Substitutions in an antibody Fv directed at a ribosomal subunit interface protein

A lone tryptophan sits on a loop beside an otherwise helical site on the target, the ribosomal subunit interface protein of a Patescibacteria bacterium. The helices present several arginines, a histidine, and a mixture of aromatic and smaller side chains. The binder is an antibody Fv with a heavy chain (HC) and a light chain (LC). All structures and binding effects described here are inferred by computation, and none is measured.

Target sequence: MNIYFQTKSVEINQREKNFMAHRLYLFNTFFSWDTNAYIDIERTRPSHHGDDLYYVSIKIDDPQNQYFTEEYQENIRKAFDQAYRDMFRVVRSHRNKSRNLARRAGAKIKKLLKKRR

Starting design: VH: DVQLQESGPSLVKPSQTLSLTCSVTGDSVTSDFWSWIRKFPGNRLEYMGYVNDFGDTFYNPSLKSRISITRDTSKNQYYLDLNSVTTEDTATYYCANLFPDYWGQGTLVTVSA VL: DIVLTQSPATLSVTPGNSVSLSCRASQSVLQFLHWYQQKSHESPRLLIKYADESESGIPSRFRGRGRGTRFRLSINSVETEDFGMYFCQQSGRPLSTFGGGTKLEIK

The predicted pose of the binder on its target:
């Protein structure tokens, strides 16, 4: 997995990059080695009453699938944590649906073969 | 201010299941990844596996047929079950977060007849 | 599986002297290598994360460096409280693995 950072109106230090990259490396069990991941981080302008809002998005491109999550939170860490958890949920759900569909198709084929016999 | 505490038997007979509990305070068991690590006599550390914030598990391949890690979100606990133990499973068992940067105190489990 | 090889296995030092501990990975783990201290009858204590980031409350005499496959932990002016076991751990590849340890003992 190759991990790319892009920032707008905010700077992230190496400690923050290390933390985020480490979390995404846990996806290596789900994806091939040539998967690309893109982390976009932006500080948005605060509302009239507000502290800054921070935007984080995570995009994972593998040869067969694209996954995208995004969050707005009061700080980068919270936004990333939520986008990361959403990403894990999306990837897991897609993987479970694919296995369930294959199992159901196999069972349906067996039933049809029994009828022909 | 996260604290982890192991509990369970200190002596288990061969072929039985080793069962340990980790009680988590200062954080939710759904907020991090939670792991089991053991230290053998002779100071070798082994990362046994972890459970993520969705309840998915990832196990050391050398243990995959024998290990189970589960959690109870209502009690804020997670568990280790290691089946079919032998004397070679004698070790100090630690609960820890994924990293880990938080460790329990450790509990020595002896497997002997 | 990523094998971590720590050397030396035992390092004898007089308090006040400086030492350097080695950890080598069988494959690149980038910066995802961490250092732990374990004293007798205690749980491991995280010293350095991500090769060179000191954990909160760790004395500045502990410093880490490295990237890829070669890593070092330096202890400047060793104190009597520093004697014990030191482990490296990688988390760049699932599942995480530990080195065999270096015992730091009084000379």
């Amino acid at each position: 997995m190759n991990i790319y950072f892009q920032t707008k109106s905010v700077e992230i230090n190496q400690r923050e990059k290390n933390f985020m990259a480490h979390r995404l490396y846990l996806f290596n069990t789900f994806f091939s080695w040539d998967t690309n991941a893109y982390i976009d981080i932006e500080r948005t302008r605060p509302s009239h009453h507000g502290d800054d809002l921070y935007y984080v998005s995570i995009k994972i491109d593998d040869p067969q699938n694209q996954y995208f999550t995004e969050e707005y939170q009061e700080n980068i860490r919270k936004a990333f944590d939520q986008a990361y958890r959403d990403m894990f949920r999306v990837v897991r759900s897609h993987r479970n649906k694919s296995r369930n569909l294959a199992r159901r198709a196999g069972a349906k084929i067996k039933k049809l073969l029994k009828k022909r016999r | 201010d996260v604290q982890l505490q192991e509990s369970g038997p200190s002596l288990v007979k061969p072929s039985q299941t080793l069962s340990l509990t980790c009680s988590v305070t200062g954080d939710s068991v759904t907020s991090d990844f939670w792991s089991w690590i053991r230290k053998f006599p002779g100071n070798r550390l082994e990362y046994m596996g972890y459970v993520n914030d969705f309840g998915d598990t990832f196990y050391n391949p050398s243990l995959k047929s024998r290990i189970s890690i589960t959690r109870d979100t209502s009690k804020n606990q997670y568990y280790l079950d290691l089946n079919s133990v032998t004397t070679e499973d004698t070790a100090t068992y630690y609960c820890a977060n994924l990293f880990p940067d938080y460790w329990g105190q450790g509990t020595l489990v002896t497997v002997s007849a | 599986d990523i094998v971590l090889t720590q050397s030396p296995a035992t390092l004898s030092v007089t308090p006040g002297n400086s030492v350097s501990l080695s950890c080598r990975a069988s494959q690149s783990v980038l910066q995802f290598l961490h250092w732990y201290q374990q004293k007798s009858h205690e749980s491991p204590r995280l010293l350095i994360k991500y090769a060179d980031e000191s954990e909160s409350g760790i004395p500045s005499r502990f410093r880490g460096r490295g990237r890829g496959t070669r890593f070092r932990l330096s202890i400047n002016s060793v104190e009597t409280e520093d004697f014990g076991m030191y482990f490296c751990q990688q988390s760049g590849r699932p599942l995480s693995t530990f080195g065999g340890g270096t015992k730091l003992e009084i000379k």

Numbering runs sequentially along each chain and follows no antibody scheme. Binder residues carry the prefix HC or LC, and residues without a prefix belong to the target. Each trial modifies the baseline, the best design up to that point, and is compared with it.

Trial 1. Looking at LC G92→V, the predicted binding verdict is favorable. The glycine, in CDR-L3, only grazes target Y25 and N28. Valine packs against Y25 and the loop tryptophan, W33, and makes a backbone hydrogen bond to N28, while HC F99 gains contact with H22. A compact nonpolar side chain probably fills space beside the two aromatic rings that glycine leaves empty. The substitution enters the baseline.

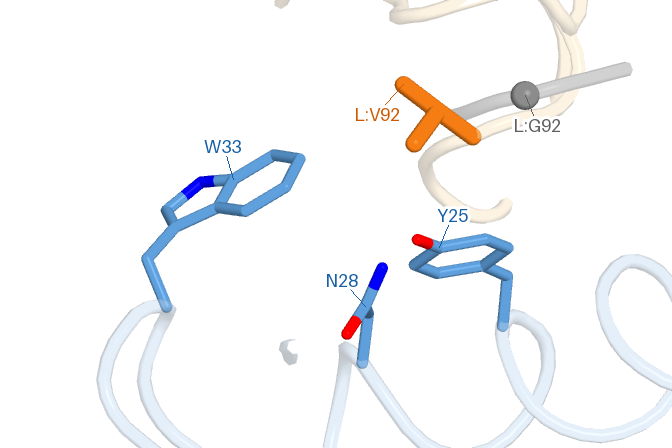
LC G92→V, with the old side chain in gray, the new one in orange, and target Y25, N28 and W33 in blue. Only one of the repeated predictions is pictured each time, with dashes for its possible hydrogen bonds; the discussion ignores those that don't recur across predictions.

Trial 2. For LC Y50→L, predicted binding to the target is much lower. The CDR-L2 tyrosine lies against target N18 and H22 and hydrogen-bonds to the histidine. Leucine has neither a flat ring nor a hydroxyl, and either could matter. The variant cannot be placed reliably on the target, so its contacts are unknown. Tyrosine stays.

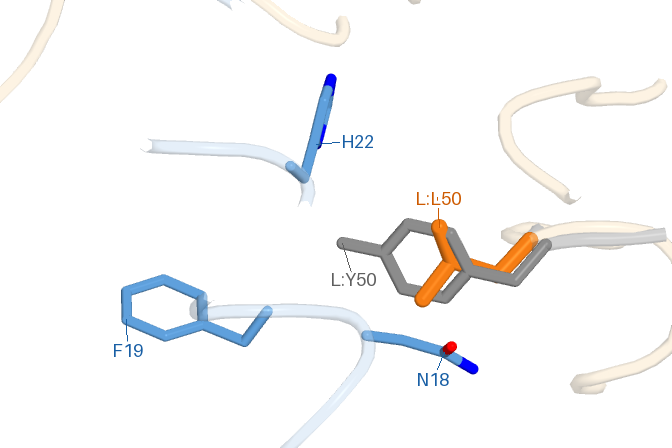
LC Y50→L laid onto the earlier design's pose, with target N18, F19 and H22.

Trial 3. Computed against the baseline, LC V92→K is negative for binding. Lysine only brushes target Y25, giving up the valine's packing on Y25 and W33 and its backbone bond to N28. LC E53 also loses a hydrogen bond to N18. A long, charged side chain seems less suited to this aromatic patch than a short, branched one, and valine is kept.

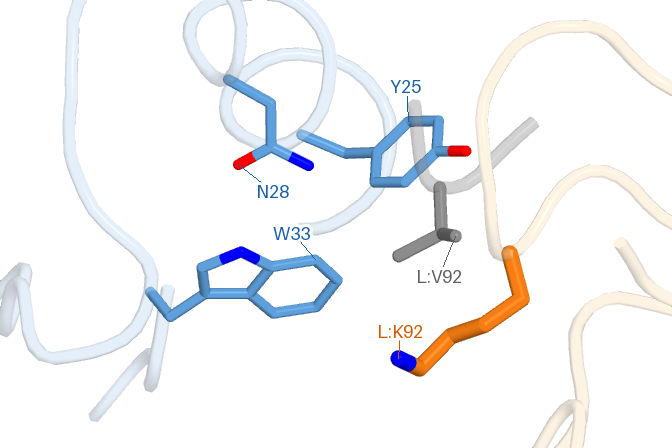
LC V92→K with target Y25, N28 and W33.

Trial 4. HC D53→S is evaluated, and the verdict is a predicted loss. The CDR-H2 aspartate forms a salt bridge with target R85, which a neutral serine cannot reproduce. The missing charge is a plausible cause, although the modelled pose is too uncertain to confirm it. The baseline is unchanged.

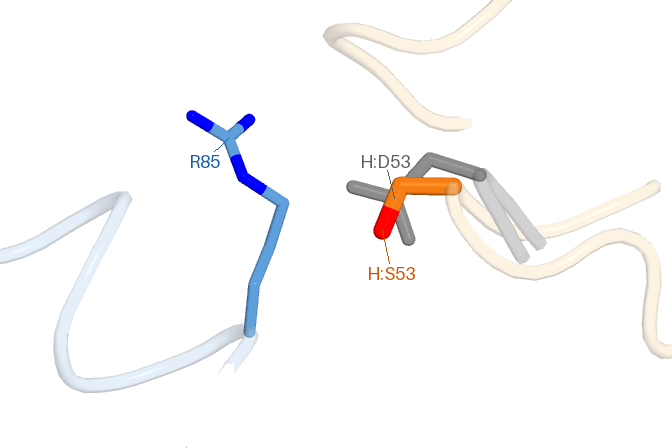
HC D53→S with target R85.

Trial 5. The predicted affinity of the variant with HC D56→Q and LC S91→T, set against the baseline, comes out behind. The aspartate rests on target R92 and pairs with its charge, while the serine contacts and hydrogen-bonds to H22. Glutamine removes that charge, and threonine adds a methyl group that might crowd the histidine. No dependable pose emerges, and the two effects cannot be separated. Neither substitution is kept.

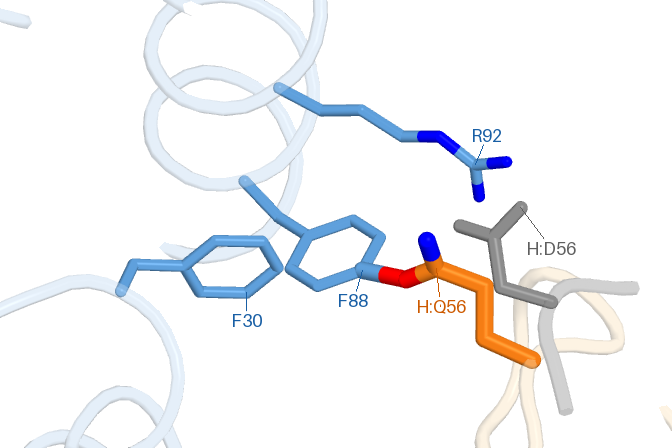
HC D56→Q with target F30, F88 and R92.

Trial 6. Looking at LC S28→G with LC F32→L, the predicted verdict is unfavorable. In CDR-L1, the serine's marginal contact with target W33 disappears. The phenylalanine covers A21, H22 and Y25, whereas leucine reaches only the latter two. LC Q31 also loses its hydrogen bond to N18, and LC V92 its packing on W33. Reduced coverage of the helix may contribute, but neither substitution is tested alone. Both are dropped.

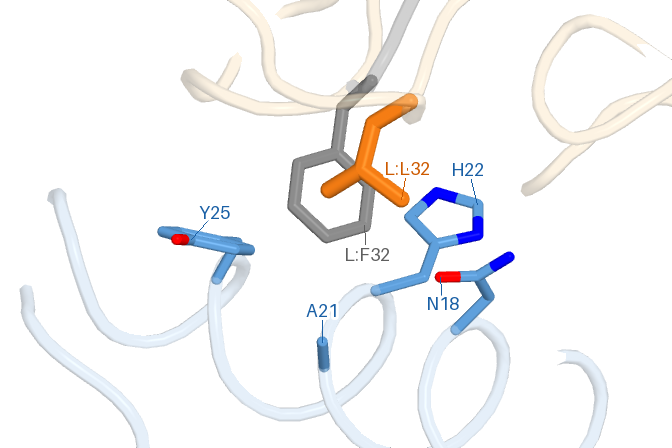
LC F32→L with target N18, A21, H22 and Y25.

Trial 7. For HC D32→V with LC F32→W, predicted binding is about steady. Valine packs on target R85, where the aspartate has no stable contact, and tryptophan adds N18 to the phenylalanine's footprint. Elsewhere, gains include a backbone hydrogen bond from HC T30 to R23 and packing of HC F33 on F88. Losses include the bond from LC Y50 to H22 and the contact of HC F58 with F30. These changes may roughly cancel, and the baseline stands.

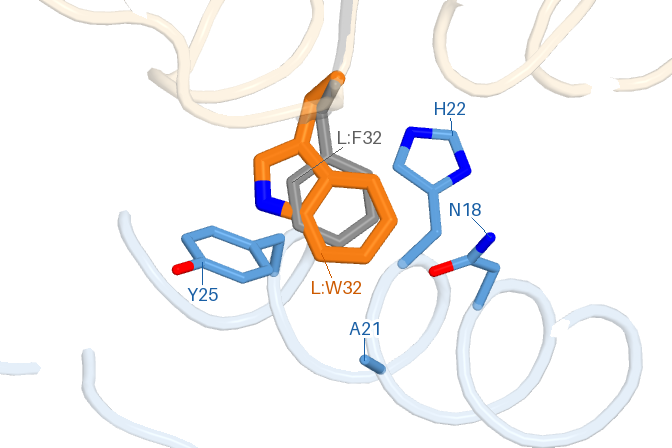
LC F32→W with target N18, A21, H22 and Y25.

Trial 8. Computed against the baseline, HC N52→Y with HC D53→E is positive for binding. The asparagine scarcely reaches target F88, whereas tyrosine packs against it. Glutamate, one methylene longer than aspartate, keeps the salt bridge to R85 and adds one to R89. HC D32 now pairs with R23, HC F33 meets Y84, and HC D56 gains contact with F88 as HC F54 loses it. Both aromatic packing and wider charge pairing could help, so the credit belongs to the pair. Both are carried forward.

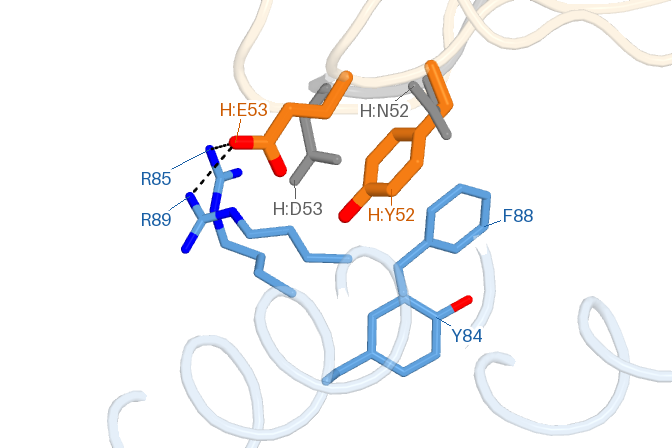
HC N52→Y and HC D53→E with target Y84, R85, F88 and R89.

Trial 9. LC P94→T is evaluated, with a predicted loss as the verdict. Proline packs on target N28 and T29, and threonine retains only T29. The proline ring may also hold CDR-L3 in a shape that fits this end of the helix. Proline is retained.

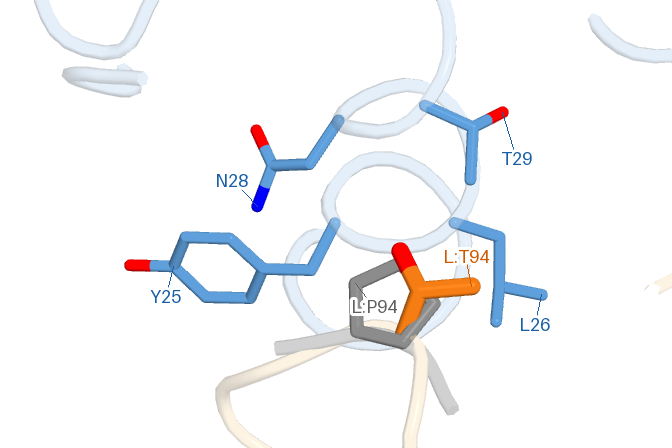
LC P94→T with target Y25, L26, N28 and T29.

Trial 10. The modelled affinity of the HC F54→E variant, set against the baseline, comes out behind. Phenylalanine lies against target R89 and R92, and glutamate trades this packing for a salt bridge to R92. The bridge from HC D32 to R23 and the contact of HC D56 with F88 are also lost. Arginine offers a flat surface as well as a charge, and in a loop already rich in acids a ring appears to be the more useful partner. Phenylalanine stays.

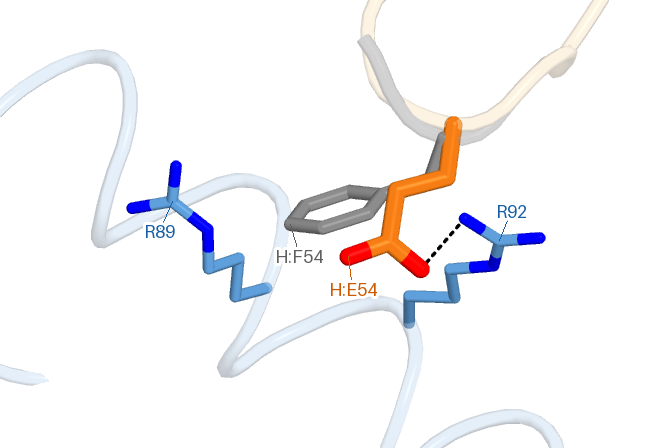
HC F54→E with target R89 and R92.

Trial 11. Looking at LC K49→Q with LC Y50→R, the predicted verdict is strongly unfavorable. Glutamine removes a framework positive charge that sits close to target R15, which might in principle ease repulsion. Arginine, however, brings a positive charge back next door and replaces the ring that meets N18 and H22. The variant's pose is unresolved. Given trial 2, loss of the tyrosine is the likelier cause, but the effect of LC K49→Q alone is unknown. Neither is adopted.

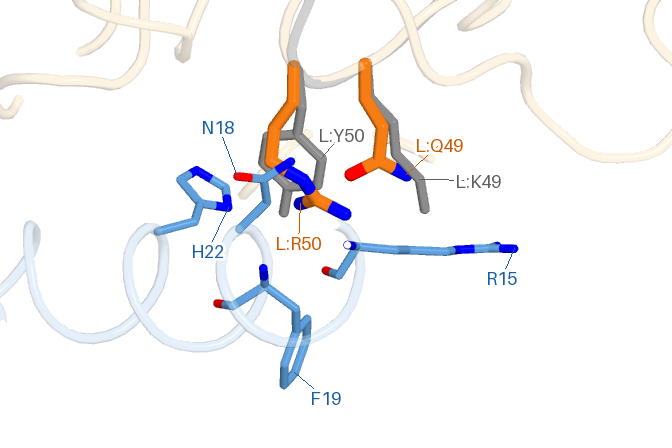
LC K49→Q and LC Y50→R laid onto the earlier design's pose, with target R15, N18, F19 and H22.

Trial 12. For HC L98→E, predicted binding to the target is higher. The CDR-H3 leucine packs on target L26. Glutamate preserves that contact and also lies against H22 and hydrogen-bonds to it. In exchange, LC Y50 loses its hydrogen bond to H22 and LC S91 its packing there. The carboxylate may be the better partner for the histidine, while its methylene groups still serve L26. The substitution joins the baseline.

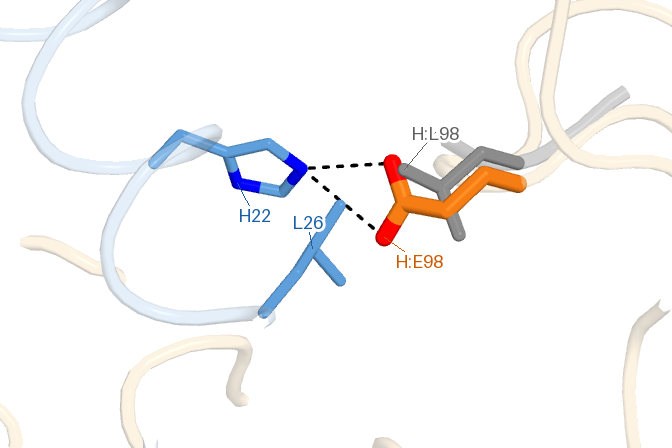
HC L98→E with target H22 and L26.

Trial 13. Computed against the baseline, HC Y52→D is strongly negative for binding. Aspartate removes the ring that packs on target F88 and puts a charge beside that nonpolar side chain, close to HC E53 and HC D56. Either change could be costly, but the model finds no trustworthy pose in which to check. Tyrosine is kept.

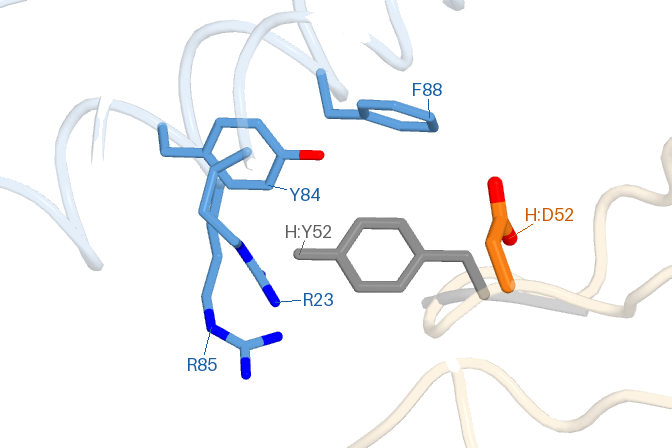
HC Y52→D with target R23, Y84, R85 and F88.

Trial 14. LC R93→L is evaluated, and the verdict is a large predicted loss. Both side chains pack on target W33, although leucine cannot offer the cation–π attraction available to arginine. Farther away, HC E98 leaves H22 and pairs with R23, HC F33 loses R23, LC Y50 regains its bond to H22, and LC Q31 packs on N18. The lost cation or this rearrangement may be responsible, though the contacts do not clearly account for so large a drop. Arginine remains.

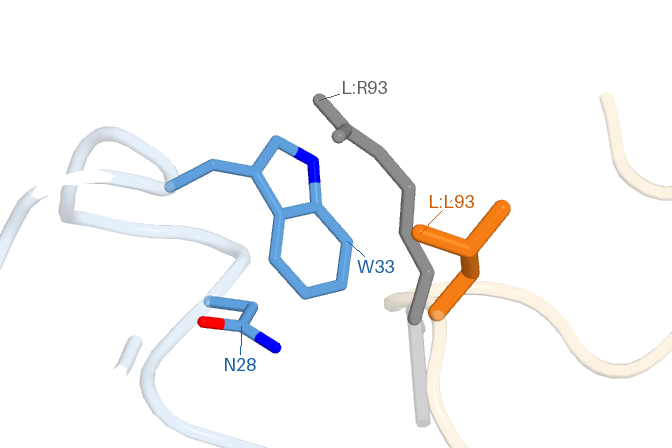
LC R93→L with target N28 and W33.

Trial 15. The predicted affinity of the LC Q31→F variant, set against the baseline, comes out far behind. Glutamine hydrogen-bonds to target N18. Phenylalanine cannot make that bond and brings a bulky ring to a polar spot, which may explain the result, although the variant's placement is uncertain. Glutamine stays.

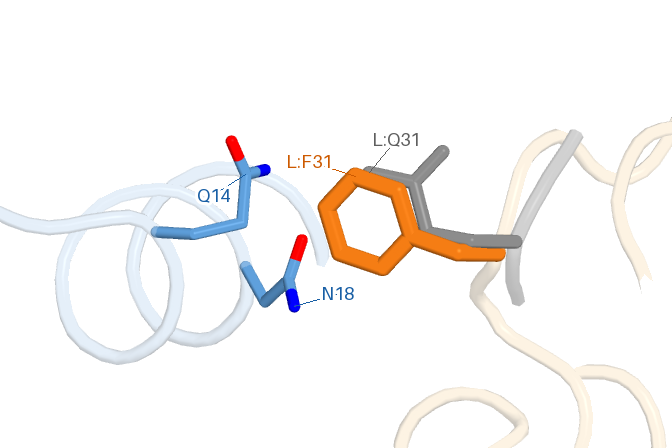
LC Q31→F laid onto the earlier design's pose, with target Q14 and N18.

Trial 16. Looking at HC F58→M, the predicted verdict is strongly unfavorable. Both residues pack on target T29, so the contacts do not explain the difference. The rigid ring might support neighboring loops in a way that flexible methionine cannot. The baseline keeps phenylalanine.

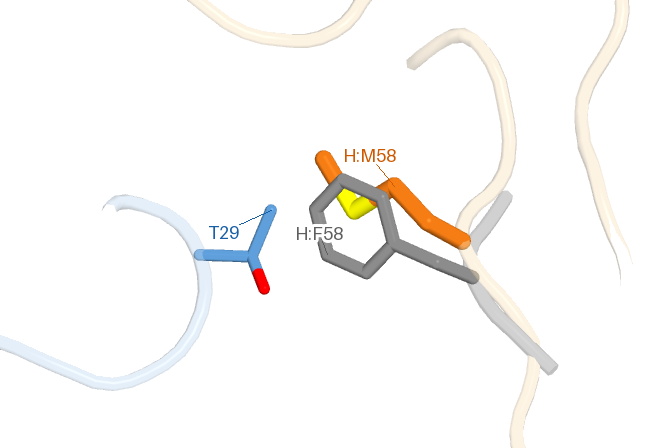
HC F58→M with target T29.

Trial 17. For HC D56→Y with LC Q31→Y, predicted binding is much lower. The aspartate packs on target F88 and R92 and forms a salt bridge with the latter, while the glutamine bonds to N18. Both give way to large, uncharged rings, and no reliable pose results. The outcome agrees with trials 5 and 15 but cannot be apportioned between the substitutions. Both are discarded.

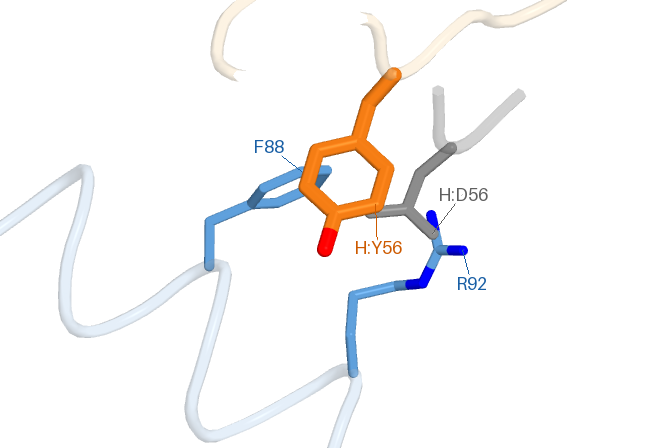
HC D56→Y with target F88 and R92.

Trial 18. Computed against the baseline, LC E53→W is strongly negative for binding. The CDR-L2 glutamate both lies against target R15 and forms a salt bridge with it. Tryptophan keeps only the packing, and LC Y50 loses contact with H22. This arginine seems to need a countercharge, perhaps especially with LC K49 nearby. Glutamate is retained.

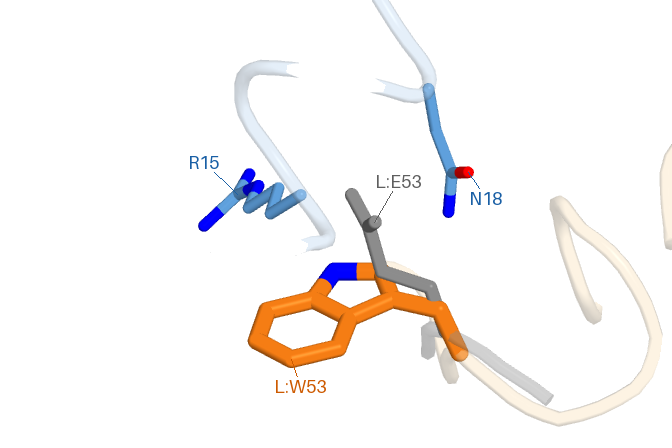
LC E53→W with target R15 and N18.

The best design overall is the baseline reached in trial 12, carrying LC G92→V, HC N52→Y, HC D53→E and HC L98→E. It is predicted to bind far better than the starting design, and its modelled interface is moderately confident.

Final design: VH: DVQLQESGPSLVKPSQTLSLTCSVTGDSVTSDFWSWIRKFPGNRLEYMGYVYEFGDTFYNPSLKSRISITRDTSKNQYYLDLNSVTTEDTATYYCANEFPDYWGQGTLVTVSA VL: DIVLTQSPATLSVTPGNSVSLSCRASQSVLQFLHWYQQKSHESPRLLIKYADESESGIPSRFRGRGRGTRFRLSINSVETEDFGMYFCQQSVRPLSTFGGGTKLEIK

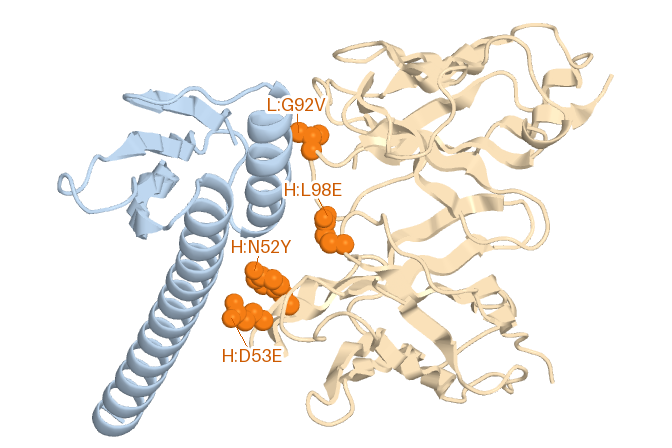
The whole final complex, with the target in pale blue, the binder in pale orange, and side chains that differ from the start as orange spheres.

The predictions favor a binder that surrounds target H22 with both rings and polar partners. LC F32, LC Y50 and HC F99 supply the packing, and HC E98 and LC S91 the hydrogen bonds. Beside them, N18 is served by the amide of LC Q31. Toward the loop, the preferred residues are a compact nonpolar LC V92 on Y25, LC R93 on W33, and LC P94 and HC F58 on T29.

The target's arginines favor acids at particular positions: LC E53 for R15, HC E53 near R85 and R89, and HC D56 for R92, with HC D32 also meeting R23. Aromatic residues belong among them, with HC Y52 on F88, HC F54 on R89, and HC F33 across R23, L26 and Y84. The evidence for HC D56 and LC S91 is less direct, since they change only in paired substitutions.

The predictions argue against neutralizing the acid at HC 53 or LC 53, placing acids at HC 52 or HC 54, or putting lysine at LC 92 or a ring at LC 31. They also disfavor giving up the rings of LC Y50, HC F58 and LC P94 or the arginine at LC 93, even where the replacement touches the same target residue.